Substitutions in an antibody Fv directed at a YlxR domain-containing protein

The target is a bacterial YlxR domain-containing protein, possibly one domain of it: MPSVITRTCCACGAKLPQAEMRRISTKNGGNPNIDSGRKGAGRGAYLCFDAACVSKALQRKSLERALKLQNPLSNEFKNALRNAQ

Starting Fv, with heavy (HC) and light (LC) chains each numbered sequentially: VH: EVQLQESGPSLVKPSQTLSLTCSVTGDSITRREWSWIRKFPGNKLEYMGYISAYLRTHYHPSLKSRISITRDTSKNQYYLQLNSVTTEDTATYYCARYPPLYWGQGTSVTVSS VL: DIVLTQSPATLSVTPGDSVSLSCRASQSITDELHWYQQKSHESPRLLIKYASQRVSGIPSRFSGSGSGTDFTLSINSVETEDFGMYFCQQTIDYVLTFGGGTKLEIK

Predicted complex (target, then binder):
Amino acid sequence: MPSVITRTCCACGAKLPQAEMRRISTKNGGNPNIDSGRKGAGRGAYLCFDAACVSKALQRKSLERALKLQNPLSNEFKNALRNAQ
Amino acid sequence: EVQLQESGPSLVKPSQTLSLTCSVTGDSITRREWSWIRKFPGNKLEYMGYISAYLRTHYHPSLKSRISITRDTSKNQYYLQLNSVTTEDTATYYCARYPPLYWGQGTSVTVSS
Amino acid sequence: DIVLTQSPATLSVTPGDSVSLSCRASQSITDELHWYQQKSHESPRLLIKYASQRVSGIPSRFSGSGSGTDFTLSINSVETEDFGMYFCQQTIDYVLTFGGGTKLEIK
């Protein structure tokens, strides 16, 4: 059987197959990117697709912490994350 | 272009189970979150809960002992069951896609002997 | 639960008036506040998402502002089709909650 890679959601802590989560990546703590193909280089963090996990991550600054971002998330990125499937 | 349509009984007797169906067209219920919301007489809205793409459910704590939300992906439908109803469950019930909420047509349910 | 308090409960106005509807949260919800309109015998319609983002197709006379705990929906020059109920809703927590509503009615 093919192996299943699991990751931990940076907001809720659930341990799930990575295919069931959104990957967000950054280069050297710069502006983050929603990595839909999961091919992005650099530090990555994983987040459930659930809208509640998106809200929790933004409230708790979970992505800033997990990605060691140099700056807080921009409003443009927050809106992109909220509008992503 | 997404459409949500509630169906089920308009009258249910106290102590019975209320069962409602939401039929979804124009989107797949295997994505996003699918909610039930009710509006009481007097215009009070209550978010009842949802089912997610990965079959996770979240219910309002006051309903947790009597509510169940399930789905059938082959029919593109999801369902509400509310056990042990009383007259205080009389409301208009909406299904809704989240986020943001895109509401169905609503169905009026009266709980009465 | 996060309580949303809407005021006033009723607002009686003449078409052409400009109005503001208030929604106050019991704790900070950042910008996670959304506004819905519900006319008689219709389903709620989303007007404003995330405090200030007008949804496509919503007339520009509707605008939203605020963050944290205090939020405002403004309607510049009310039209006859605007009368109805207005609800705020928060999405910062798993237990989503709605305000009690503001009825906008003709004077």

All structures and binding effects here are computed predictions, not experimental measurements.

Variant 1. HC p.Glu33Gln alters a CDR-H1 residue that packs against target Asp50 and Ala51 and hydrogen-bonds to the Ala51 backbone. The modelled interaction gets stronger, and this variant becomes the incumbent. Gln33 keeps the hydrogen bond, and HC Tyr50 gains one to target Asp50. The neutral amide probably relieves repulsion between two neighbouring carboxylates.

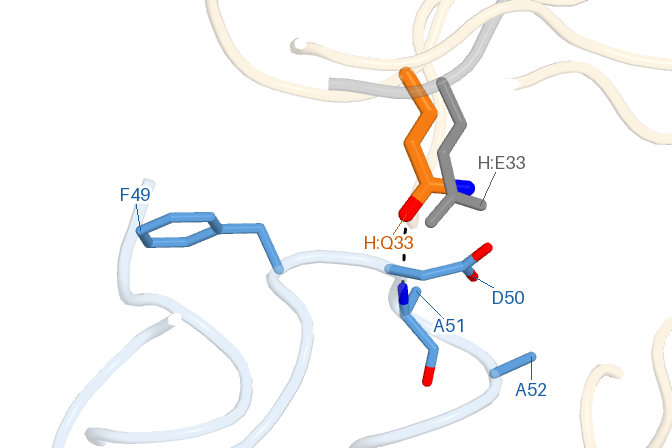
HC p.Glu33Gln near target Asp50 and Ala51, with the old side chain gray, the new one orange and target residues blue. Here and below, any dashes link polar atoms that lie close in one sampled model; a bond that most other predictions lack is treated as absent in the text.

Variant 2. In HC p.Arg56Asp + HC p.Tyr98Leu + LC p.Glu32Asp, Arg56 (CDR-H2) grazes target Leu16 and Cys48, and Tyr98 (CDR-H3) rests on target Ala51. Glu32 (CDR-L1) hydrogen-bonds to target Ser55 and forms a salt bridge with Arg82. The combination ranks far worse. No reliable pose emerges, and the three effects cannot be separated.

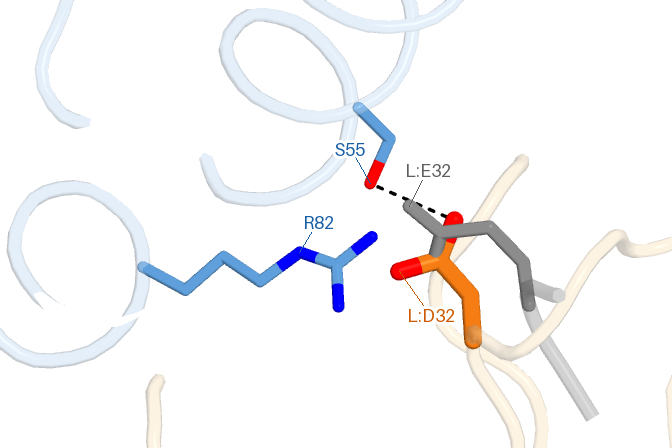
LC p.Glu32Asp with target Ser55 and Arg82.

Variant 3. LC p.Asp31Tyr replaces the other CDR-L1 salt-bridge partner of target Arg82. It is predicted to diminish binding sharply. The complex cannot be modelled with confidence, but losing the charge pair is a plausible cause, perhaps compounded by the ring's bulk.

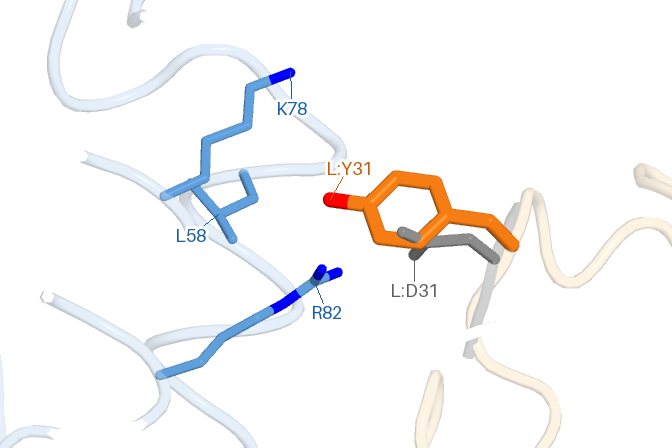
LC p.Asp31Tyr overlaid on the earlier design's pose, with target Leu58, Lys78 and Arg82.

Variant 4. HC p.Arg31His + LC p.Asp31Arg + LC p.Asp93Thr changes a CDR-H1 arginine that brushes target Gln85 and two aspartates paired with target Arg82 and Lys56, respectively. This is a much poorer predicted binder, again without a dependable pose. Losing LC Asp31 may be enough, given variant 3, though the other substitutions could contribute.

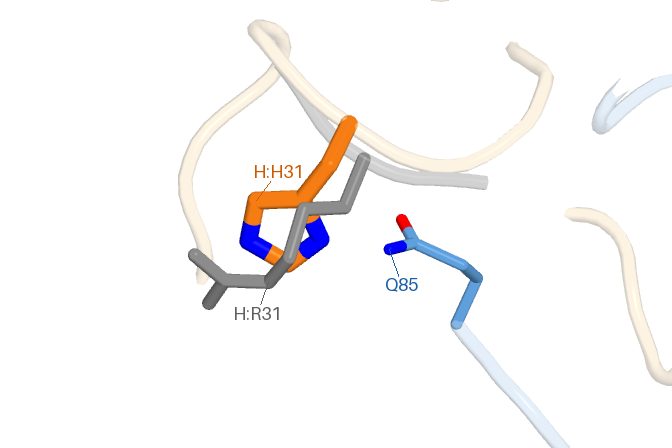
HC p.Arg31His overlaid on the earlier design's pose, with target Gln85.

Variant 5. LC p.Asp93Glu lengthens the CDR-L3 acid paired with target Lys56. The substitution is predicted to be neutral and is not kept. Glu93 makes no persistent contact, suggesting that this salt bridge contributes little.

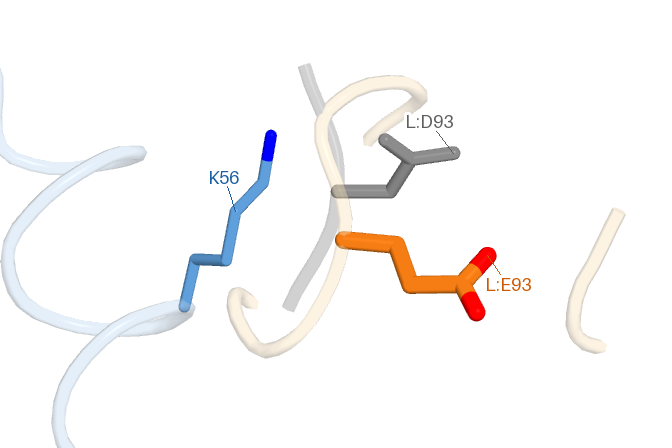
LC p.Asp93Glu with target Lys56.

Variant 6. HC p.Tyr54Phe + LC p.Ile92Leu modifies a CDR-H2 ring lying against target Glu20 and Phe49 and a CDR-L3 side chain against target Gln59. The pair is predicted to boost binding, and both enter the incumbent. Each keeps its partners, while LC Thr30 now also packs on target Gln59. The tyrosine hydroxyl appears dispensable and leucine may fit more snugly, but neither substitution is tested alone.

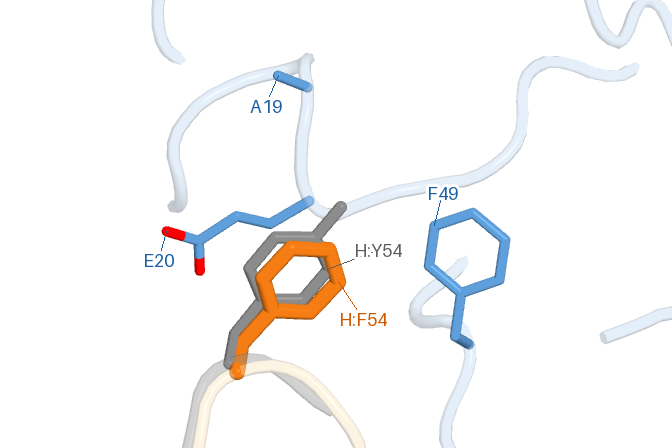
HC p.Tyr54Phe with target Ala19, Glu20 and Phe49.

Variant 7. HC p.Ser52Arg + HC p.Tyr98Ile + LC p.Tyr94Arg replaces a CDR-H2 serine skimming target Asp50, the tyrosine on target Ala51, and a CDR-L3 tyrosine skimming target Ala52. The result is a better predicted binder, and all three are carried forward. Both arginines form salt bridges with target Asp50. HC Arg52 also packs on target Phe49 and hydrogen-bonds to its backbone, and LC Arg94 packs on target Ala52. HC Ile98 has no lasting contact, and HC His58 loses a hydrogen bond to target Asp50. Charge complementarity probably outweighs these losses, though individual contributions are unresolved.

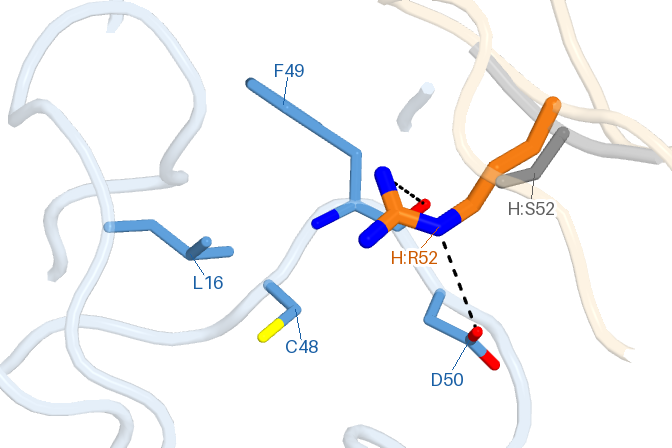
HC p.Ser52Arg with target Leu16, Cys48, Phe49 and Asp50.

Variant 8. In LC p.Ser28Thr + LC p.Glu32Met + LC p.Leu92Ile, Ser28 (CDR-L1) has a backbone hydrogen bond to target Gln59, and Glu32 engages target Ser55 and Arg82. Leu92 by now lies against target Ser55, Lys56 and Gln59. The modelled interaction gets weaker, so the incumbent stands. Thr28 and Ile92 preserve their contacts, whereas Met32 packs on target Ser55, Leu58 and Arg82 without the hydrogen bond or salt bridge. That loss of polar pairing is the likeliest cause.

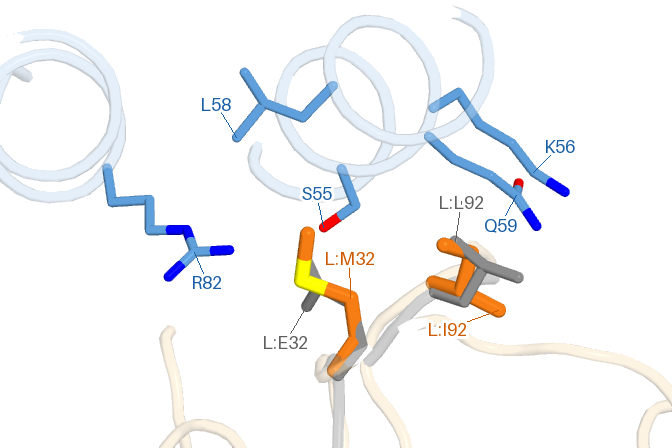
LC p.Leu92Ile and LC p.Glu32Met with target Ser55, Lys56, Leu58, Gln59 and Arg82.

Variant 9. LC p.Asp31Lys reverses the charge of a residue paired with target Arg82. It is predicted to be deleterious and is dropped. Lys31 finds no steady partner, and HC Arg52 loses its hydrogen bond to target Phe49, although LC Asp93 regains its bridge to target Lys56. As with tyrosine and arginine here, the missing carboxylate probably matters.

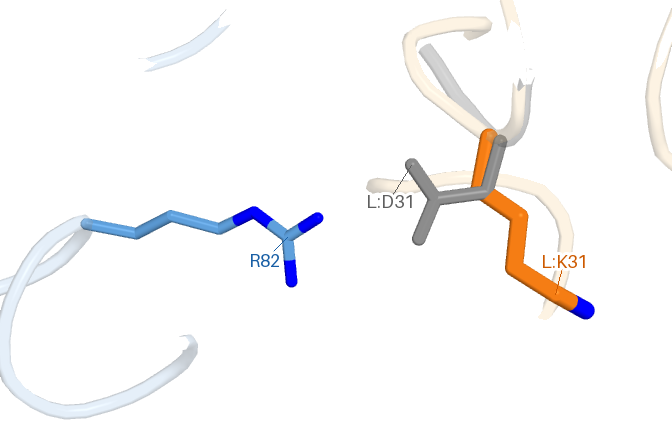
LC p.Asp31Lys with target Arg82.

Variant 10. LC p.Tyr50Asp exchanges the CDR-L2 ring packed against target Arg82 for an acid. This variant ranks far worse than the incumbent. The new aspartate hardly reaches the arginine, and the hydrogen bond from HC Arg52 to target Phe49 disappears. Tyrosine likely offers a broad surface, perhaps with cation–π attraction, that a short acid cannot replace despite its complementary charge.

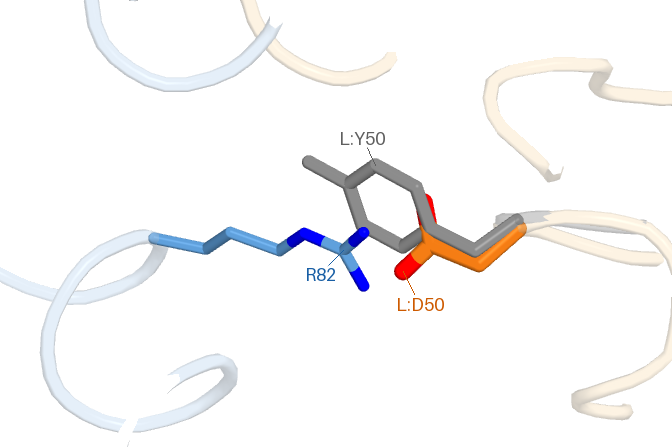
LC p.Tyr50Asp with target Arg82.

Variant 11. HC p.Ala53Arg + LC p.Thr91Gly alters a CDR-H2 residue with no regular contact and a CDR-L3 residue whose backbone hydrogen-bonds to target Ser55. Predicted binding is essentially unchanged, and neither is kept. Gly91 retains the bond, which needs no side chain. Arg53 packs on target Phe49 but approaches the like-charged target Arg22, so gain and penalty may cancel.

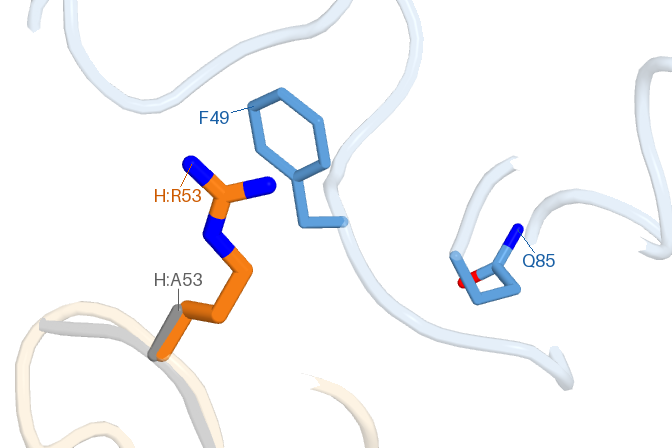
HC p.Ala53Arg with target Phe49 and Gln85.

Variant 12. LC p.Leu92Asp puts a charge where leucine covers target Ser55, Lys56 and Gln59. The variant is a poorer predicted binder. Asp92 hydrogen-bonds to Gln59 but gives up the packing, and target Ser55 loses its hydrogen bond with LC Thr91 and its packing with LC Glu32. Nonpolar bulk here probably helps seat the neighbouring residues against the target helix.

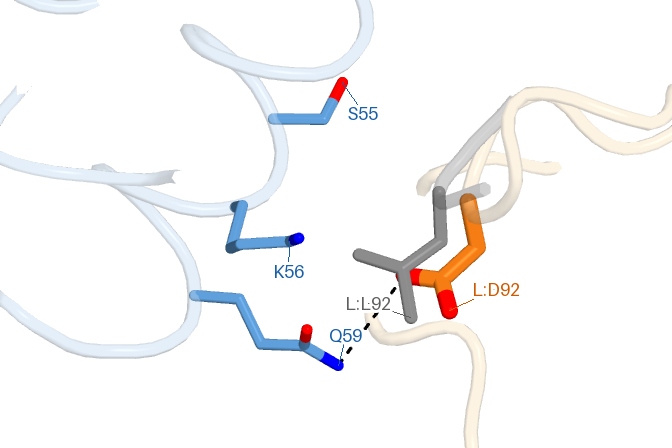
LC p.Leu92Asp with target Ser55, Lys56 and Gln59.

Variant 13. In HC p.Arg32Thr + HC p.Phe54Lys + LC p.Glu32Tyr, Arg32 (CDR-H1) has a backbone hydrogen bond to target Gln85, Phe54 lies on target Glu20 and Phe49, and Glu32 pairs with target Ser55 and Arg82. The set is predicted to diminish binding and is discarded. HC Thr32 and LC Tyr32 keep only packing contacts. HC Lys54 touches only target Glu20, and HC Arg52 also lets go of target Phe49. Lost polar bonds and lost aromatic packing could both be responsible.

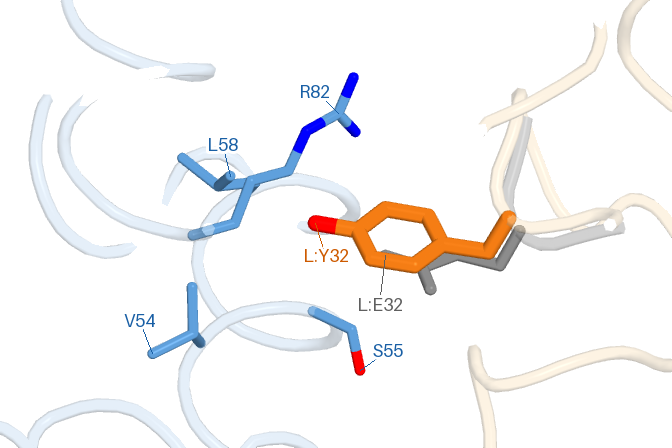
LC p.Glu32Tyr with target Val54, Ser55, Leu58 and Arg82.

Variant 14. HC p.Arg52His + LC p.Asp31Gly + LC p.Leu92Val changes the arginine on target Phe49 and Asp50, the aspartate on target Arg82, and the leucine on target Ser55, Lys56 and Gln59. The modelled interaction gets much weaker. His52 still packs but forms neither salt bridge nor hydrogen bond, Gly31 has no stable contact, and Val92 only grazes the helix. Weakening three sites together probably explains the large drop.

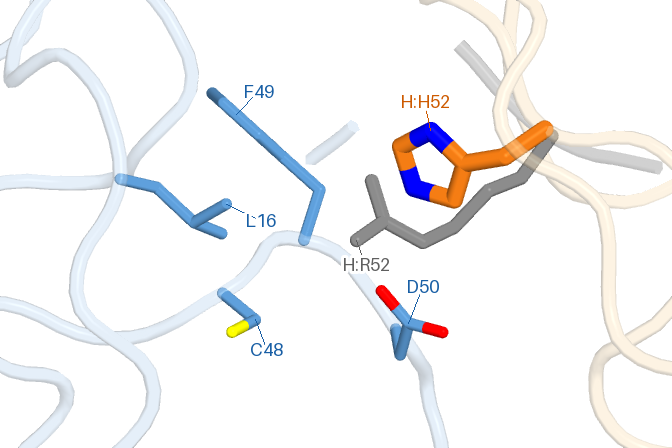
HC p.Arg52His with target Leu16, Cys48, Phe49 and Asp50.

Variant 15. LC p.Thr30Ser removes a methyl group from a CDR-L1 residue packed on target Gln59. It ranks about level with the incumbent, which is retained. Ser30 makes only slight contact, so this packing seems to matter little.

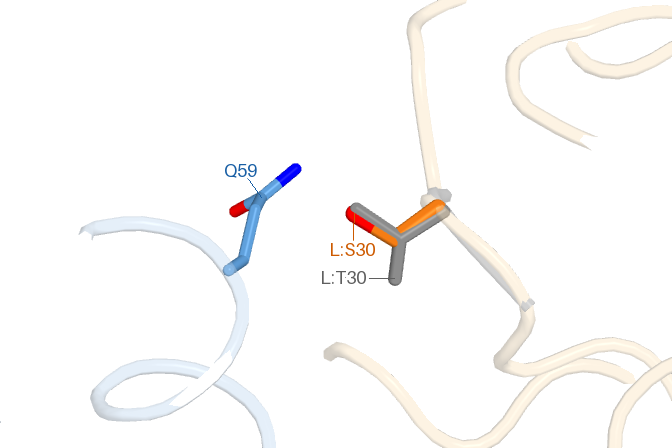
LC p.Thr30Ser with target Gln59.

The best design is variant 7, which ranks far better than the start and has a confidently predicted interface. It carries HC p.Glu33Gln + HC p.Ser52Arg + HC p.Tyr54Phe + HC p.Tyr98Ile + LC p.Ile92Leu + LC p.Tyr94Arg.

Final sequence: VH: EVQLQESGPSLVKPSQTLSLTCSVTGDSITRRQWSWIRKFPGNKLEYMGYIRAFLRTHYHPSLKSRISITRDTSKNQYYLQLNSVTTEDTATYYCARIPPLYWGQGTSVTVSS VL: DIVLTQSPATLSVTPGDSVSLSCRASQSITDELHWYQQKSHESPRLLIKYASQRVSGIPSRFSGSGSGTDFTLSINSVETEDFGMYFCQQTLDRVLTFGGGTKLEIK

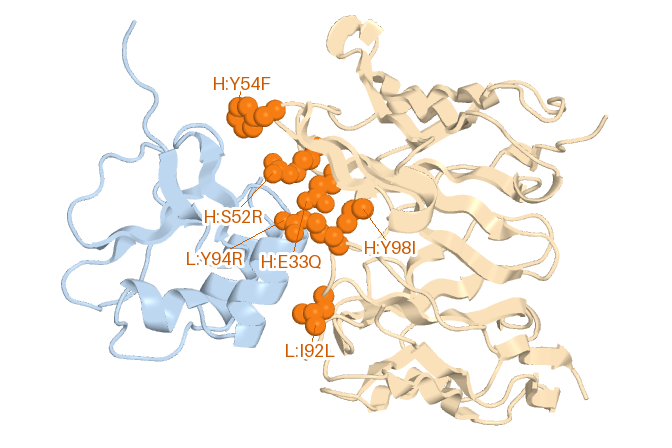
The final complex, with the target pale blue, the binder pale orange and side chains that differ from the start as orange spheres.

The predictions favor a binder that answers two opposite charges on this target. Around target Asp50, they favor neutral glutamine at HC 33 and arginines at HC 52 and LC 94, although the arginines were only introduced together, alongside HC Ile98. Around target Arg82, they favor aspartate at LC 31, an aromatic ring at LC 50 and probably glutamate at LC 32, which also hydrogen-bonds to target Ser55.

Elsewhere, the models prefer leucine at LC 92 against target Ser55, Lys56 and Gln59, and probably an aromatic residue at HC 54 against target Phe49. LC 30, LC 93 and apparently LC 91 tolerate the changes tried. The predictions argue against an acid at HC 33, removing the acids facing target Arg82, and trading the packing at LC 50 or LC 92 for a short carboxylate, even beside a positive target residue.